Scientist: How can a helical minibinder grip a site where exposed hydrophobic side chains lie along strands, flanked by charged loops? The target is a TSP type-1 domain from mouse thrombospondin type-1 domain-containing protein 7B.

Target: DCKLSDWSSWGSCSSSCGIGVRIRSKWLKEKPYSGGRPCPKLDLKNQVHEAVPCYSECDQYSWVVEHWSPCKINNELRSPRCGRGTQSRRIRCVSTADREGGAVNRSLCNQDDAPQETQACSLLCP

Starting binder, 82 residues: SKRKMRRFKLFLAAQLIEELKKNPGEKAFRRAEKIGEKEARRRGLDEKGVNRAFIRRLLRRFYRLNRPFIEIVVEYERLKRN

Predicted starting complex, target first:
Amino acid sequence: DCKLSDWSSWGSCSSSCGIGVRIRSKWLKEKPYSGGRPCPKLDLKNQVHEAVPCYSECDQYSWVVEHWSPCKINNELRSPRCGRGTQSRRIRCVSTADREGGAVNRSLCNQDDAPQETQACSLLCP
Amino acid sequence: SKRKMRRFKLFLAAQLIEELKKNPGEKAFRRAEKIGEKEARRRGLDEKGVNRAFIRRLLRRFYRLNRPFIEIVVEYERLKRN
């Protein structure tokens, strides 16, 4: 019969902040002899894998948004003063203990919760 | 609460992985988004801004940031079915 190892321990969460994934694996130990129970499908390294979501707390850092830019009209050559447009803003990751301090590495903040940096907008046409 | 939102986000991640095992690509995302929207309403989270756009953004960022880990399991599950 096909013989597989026991499951490994779960790996650490792939994310240090927000939602990530943990993986565990097992591998082929013995191929079946002729007439033995066949192996389940294995990957190229003769392994079976399992994944579960995990969550890491992100209390130390938060997103801060700046003011939206003015609405910039799409295709100004055709409708230079009104209509549909796009506006943008900067977002910064800051330490929650020092919100007035400078920005820190964006990867420290919860990427799941990152605010939008652009959005649609419009200016009324007379 | 934070705990309620965390549990919901884990639910969404698990749903996307399961849908990807069935059908790769955009179909999996659309199905997970639909399921997530229903679940957000059942949990009362739609009143706190958890709409389809929120769910779509969360799922796509989750996939993008964790793609190597997710694809290990998704590819294996697809091999099992063939």

Colleague: It has to cover nonpolar surface while accommodating those charges, here using helices 1 and 3. All structures and outcomes are computed, not measured. Each trial is compared with the parent, the best design so far.

Scientist: The binder's Leu10, in helix 1, rests against target Pro53, Cys54 and Tyr55, while Leu79, in helix 3, makes a backbone hydrogen bond to target Lys41. Is binding better after Leu10Tyr/Leu79Asp?

Colleague: No, it's predicted to be worse. Tyr10 trades Pro53 for target Ile19 and hydrogen-bonds to Tyr55's backbone, while Asp79 loses the Lys41 bond. Either substitution could be responsible.

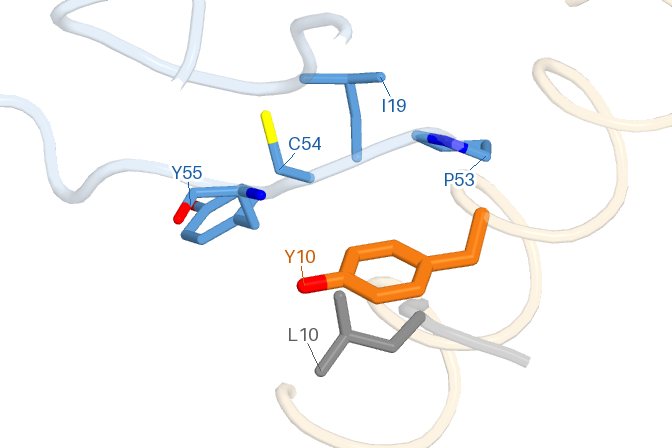
Leu10Tyr beside target Ile19, Pro53, Cys54 and Tyr55, with the old side chain gray, the new orange and the target blue. Only one of the repeated predictions is pictured each time, with dashes for its possible hydrogen bonds; only those that persist from model to model count as bonds in the text.

Scientist: Would Leu79Lys alone, at that Lys41 contact, hurt binding?

Colleague: No, likely no real effect. Lys79 only grazes target Leu44, but binder Tyr76 picks up a backbone bond to Lys41, which may compensate.

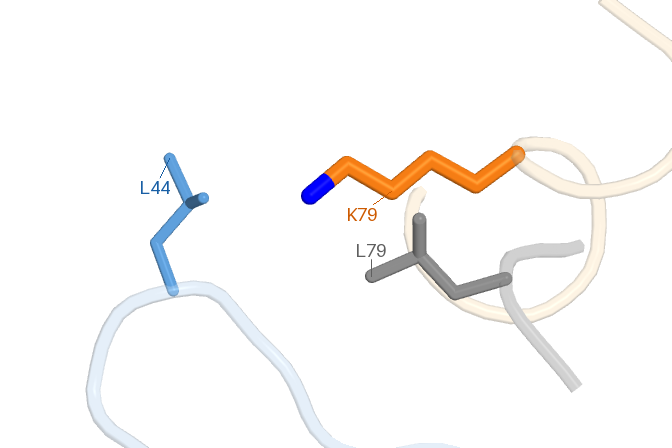
Leu79Lys near target Leu44, with the old binder laid onto the new pose.

Scientist: Binder Lys9 touches target Ile19 and forms a salt bridge with Asp113. In helix 3, Val73 meets target His49, Glu50 and Ala51. Does Lys9Leu/Val73Pro gain or lose affinity?

Colleague: Neither, as modelled. The binder shifts, leaving Leu9 with little contact and Pro73 against target Lys41. Proline usually strains a helix, and the contacts don't explain why it is tolerated.

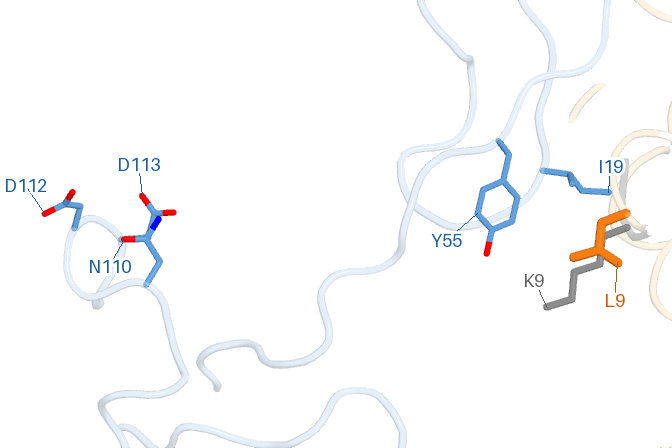
Lys9Leu among target Ile19, Tyr55, Asp112 and Asp113.

Scientist: Binder Ala14 touches target Pro53, and Tyr76 lies against target Lys41, Leu42 and Val48. Does changing both along with Lys9, in Lys9Ile/Ala14Ser/Tyr76Met, reduce the hold?

Colleague: No, the predicted hold is about the same. In a shifted pose, Ile9 keeps Ile19 without the salt bridge, Ser14 keeps Pro53, and Met76 meets target Val48 and His49. Neither the lysine nor the tyrosine seems indispensable.

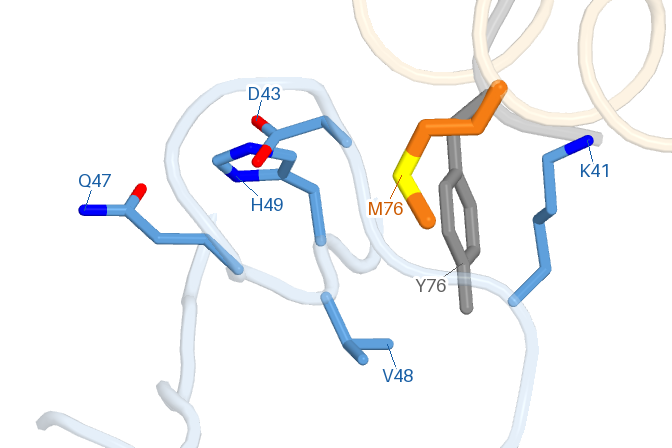
Tyr76Met near target Lys41, Val48 and His49, with the old binder laid onto the new pose.

Scientist: Leu58, in helix 3, also touches target Ile19. If I order Leu58Phe, should it bind better or worse than the parent?

Colleague: Slightly better, by prediction, so it becomes the parent. Phe58 keeps Ile19 and reaches target Asp112, probably because its ring covers more surface.

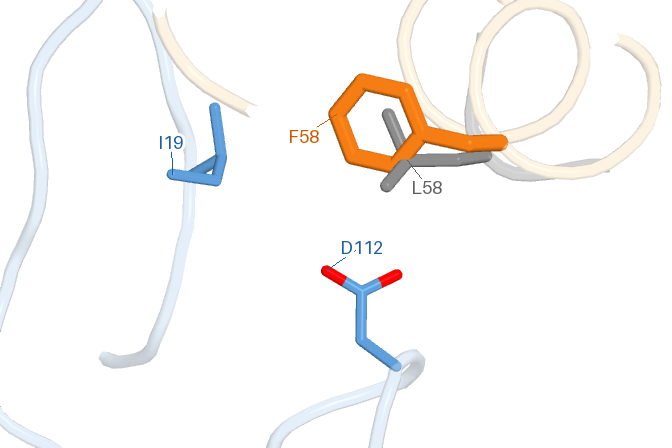
Leu58Phe beside target Ile19 and Asp112.

Scientist: Further along that helix, Phe69 covers target Ser14, Val21 and Ile23. Is binding better after Phe69Met?

Colleague: Not better; essentially unchanged in the model. Met69 covers the same residues, suggesting that a flexible nonpolar chain can stand in for the ring.

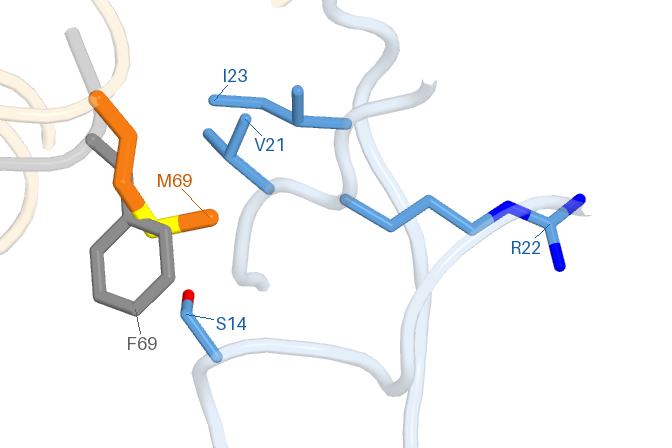
Phe69Met against target Ser14, Val21 and Ile23.

Scientist: Binder Arg6 lies on target Tyr55 and pairs with Glu57. Lys9 now pairs with target Asp112 while touching Ile19, and binder Ile70 only brushes target Val21. Would Arg6Phe/Lys9His/Ile70Val hurt?

Colleague: Yes, it's predicted to hurt badly, and no reliable complex emerges. Losing two positive charges facing acidic residues may matter. Since other trials tolerate replacing Lys9, I suspect Arg6Phe, but it isn't tested alone.

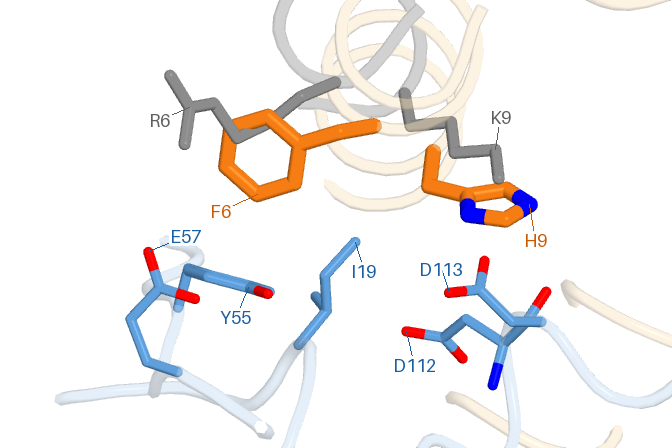
Arg6Phe and Lys9His with target Ile19, Tyr55, Glu57 and Asp112.

Scientist: In this parent, Leu10 contacts target Ile19, Pro53 and Cys54. Does Leu10Ile gain or lose affinity?

Colleague: Neither gain nor loss is expected. Ile10 retains only Ile19, so the full set of leucine contacts appears unnecessary.

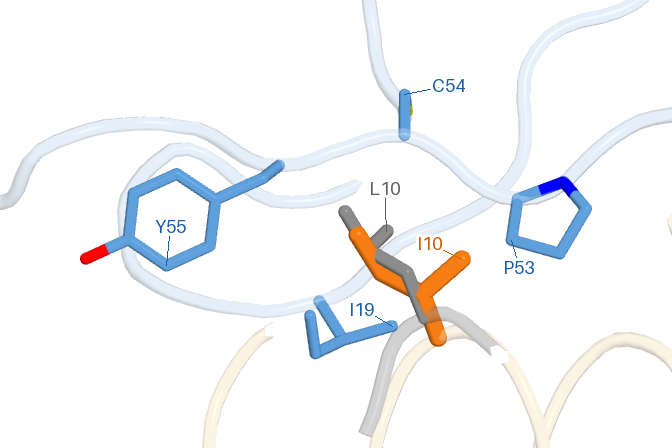
Leu10Ile beside target Ile19, Pro53, Cys54 and Tyr55.

Scientist: Near the end of helix 3, Tyr76 hydrogen-bonds to the backbone of target Lys41 and touches Leu42 and Val48. Binder Lys80 hardly reaches Lys41. Does Tyr76Ser/Lys80Leu loosen the hold?

Colleague: No, the predicted hold becomes firmer, and both substitutions carry forward. Ser76 hydrogen-bonds to the backbone of target His49, and Leu80 settles against target Pro40 and Val48. Leucine may take over nonpolar packing from tyrosine while removing a positive charge near Lys41, though the two contributions can't be separated.

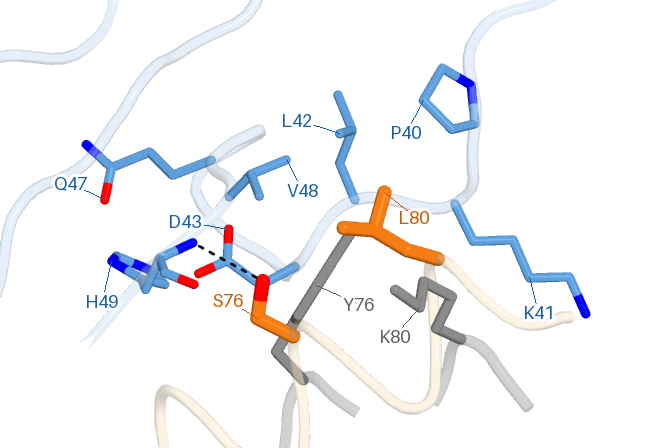
Tyr76Ser/Lys80Leu with target Pro40, Lys41, Val48 and His49.

Scientist: Binder Ala13 touches target Pro53, which Leu10 covers along with Ile19 and Cys54. I'm considering ordering Leu10Gly/Ala13Met. Does it bind better or worse?

Colleague: Far worse; predicted binding drops, and the binder can't be placed with confidence. Glycine removes packing and may destabilize the helix, while methionine may crowd Pro53.

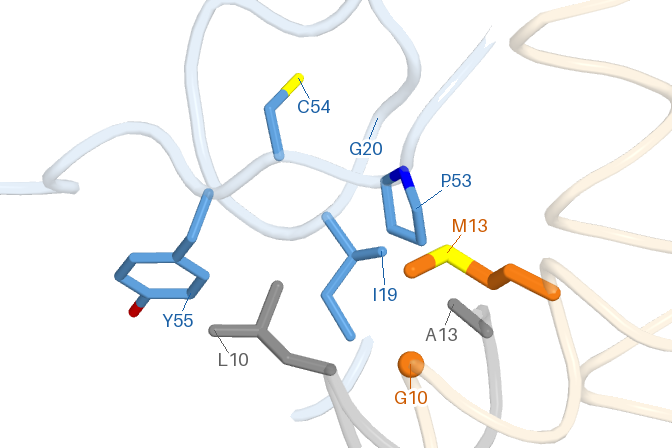
Leu10Gly/Ala13Met near target Ile19, Pro53 and Cys54.

Scientist: Ala14 still touches target Pro53, and Leu79 now lies against target Lys41 and Asp43. Is binding better after Ala14Val/Leu79Glu?

Colleague: Not better; computed binding is about unchanged. Val14 keeps Pro53. Glu79 hydrogen-bonds to the backbone of target Leu44, but repulsion from nearby Asp43 may offset that.

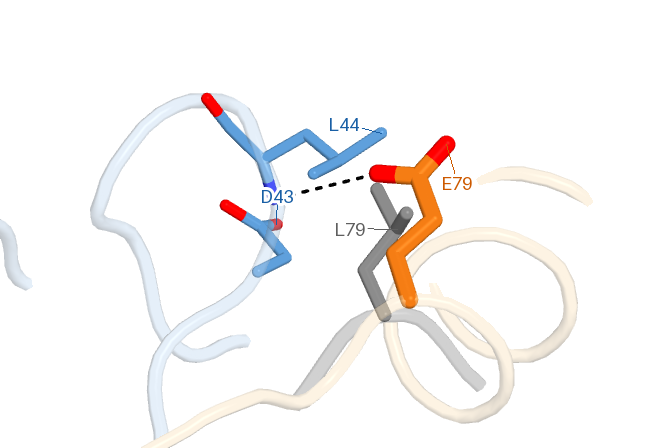
Leu79Glu beside target Asp43 and Leu44, with the old binder laid onto the new pose.

Scientist: Would Leu10Ile/Leu79Gln hurt, replacing the leucines at the target's Ile19 patch and Lys41 loop?

Colleague: No, likely no real effect. Ile10 touches target Ile19 and Pro53. Gln79 makes the Leu44 backbone bond without a charge, but binder Val73 loses contacts, perhaps cancelling any benefit.

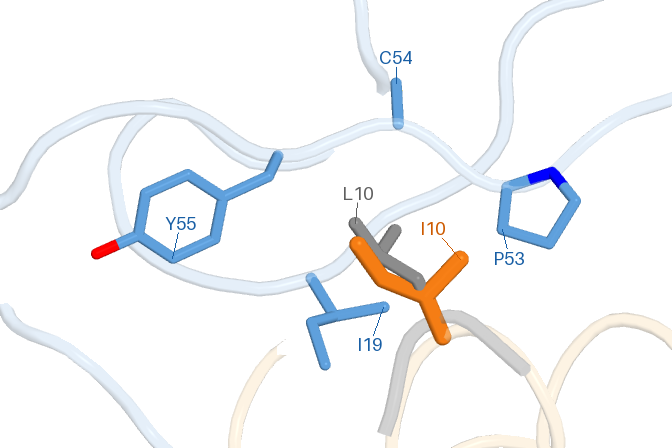
Leu10Ile with target Ile19, Pro53, Cys54 and Tyr55.

Scientist: Lys9 still meets target Ile19 and Asp112, Phe69 covers target Ser14, Val21 and Ile23, and the binder's terminal Asn82 skims target Lys41. Does Lys9Leu/Phe69Tyr/Asn82Gln gain or lose affinity?

Colleague: It gains predicted affinity and becomes the parent. Leu9 lies against Ile19 and Asp112, Tyr69 keeps the ring's contacts, and Gln82 touches and hydrogen-bonds to Lys41. Glutamine's extra reach or leucine's nonpolar surface could contribute.

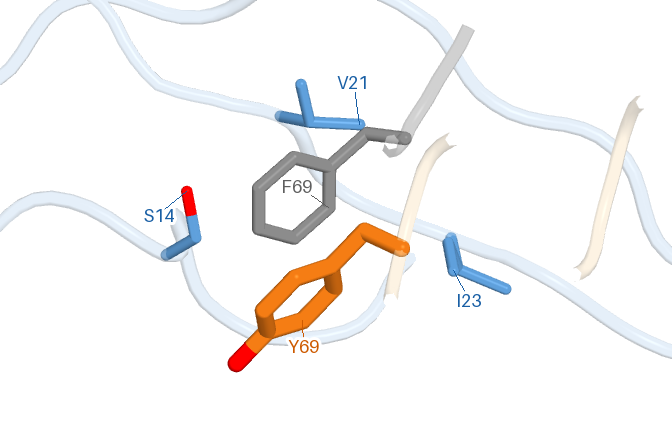
Phe69Tyr against target Ser14, Val21 and Ile23.

Scientist: Does Tyr69Phe, removing the hydroxyl from the ring over Ser14, Val21 and Ile23, reduce the hold?

Colleague: No, the modelled hold is essentially unaffected, so the parent stays. Phe69 has the same partners, which suggests that the preceding gain comes from Leu9, Gln82 or both.

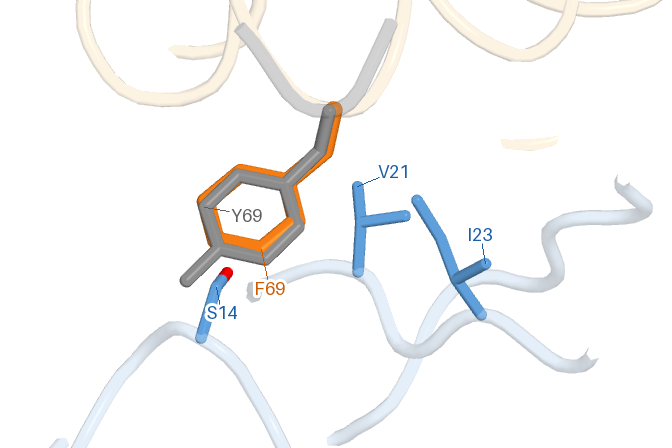
Tyr69Phe against target Ser14, Val21 and Ile23.

Scientist: Which design ranks best overall?

Colleague: The one carrying Lys9Leu/Leu58Phe/Phe69Tyr/Tyr76Ser/Lys80Leu/Asn82Gln. It is predicted to bind far better than the start, with moderate confidence in its interface.

Its sequence: SKRKMRRFLLFLAAQLIEELKKNPGEKAFRRAEKIGEKEARRRGLDEKGVNRAFIRRFLRRFYRLNRPYIEIVVESERLLRQ

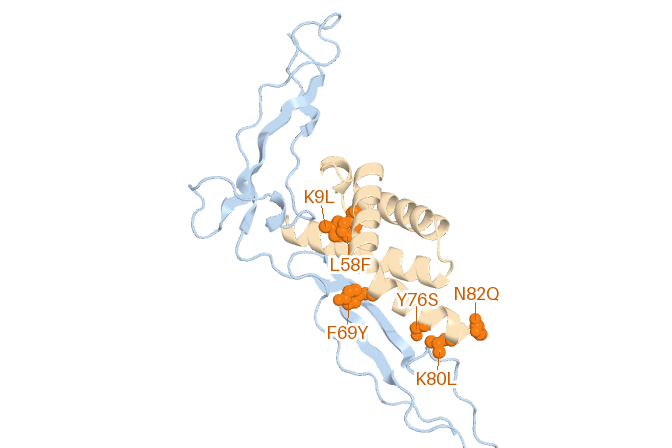
The final complex, with the target pale blue, the binder pale orange and side chains that differ from the start as orange spheres.

Scientist: What does this target want from a binder?

Colleague: The predictions favor nonpolar cover along its strands. Binder Leu9, Leu10, Phe58 and Phe62 surround target Ile19, while binder Ala13, Ala14 and Ile17 meet target Pro53. Position 69 accepts phenylalanine, tyrosine or methionine over target Val21 and Ile23.

At the edges, they favor small, polar Ser76 at the target's His49 backbone together with nonpolar Leu80 on target Pro40 and Val48. The best design also pairs Arg6 with target Glu57 and Gln82 with target Lys41. Position 79 tolerates several long polar side chains without benefit.

They disfavor Leu10Tyr/Leu79Asp and, far more strongly, Arg6Phe/Lys9His/Ile70Val and Leu10Gly/Ala13Met. Those trials isolate no culprit, so the cautious choice is to keep binder position 6 positive, position 10 leucine or isoleucine, and position 13 small.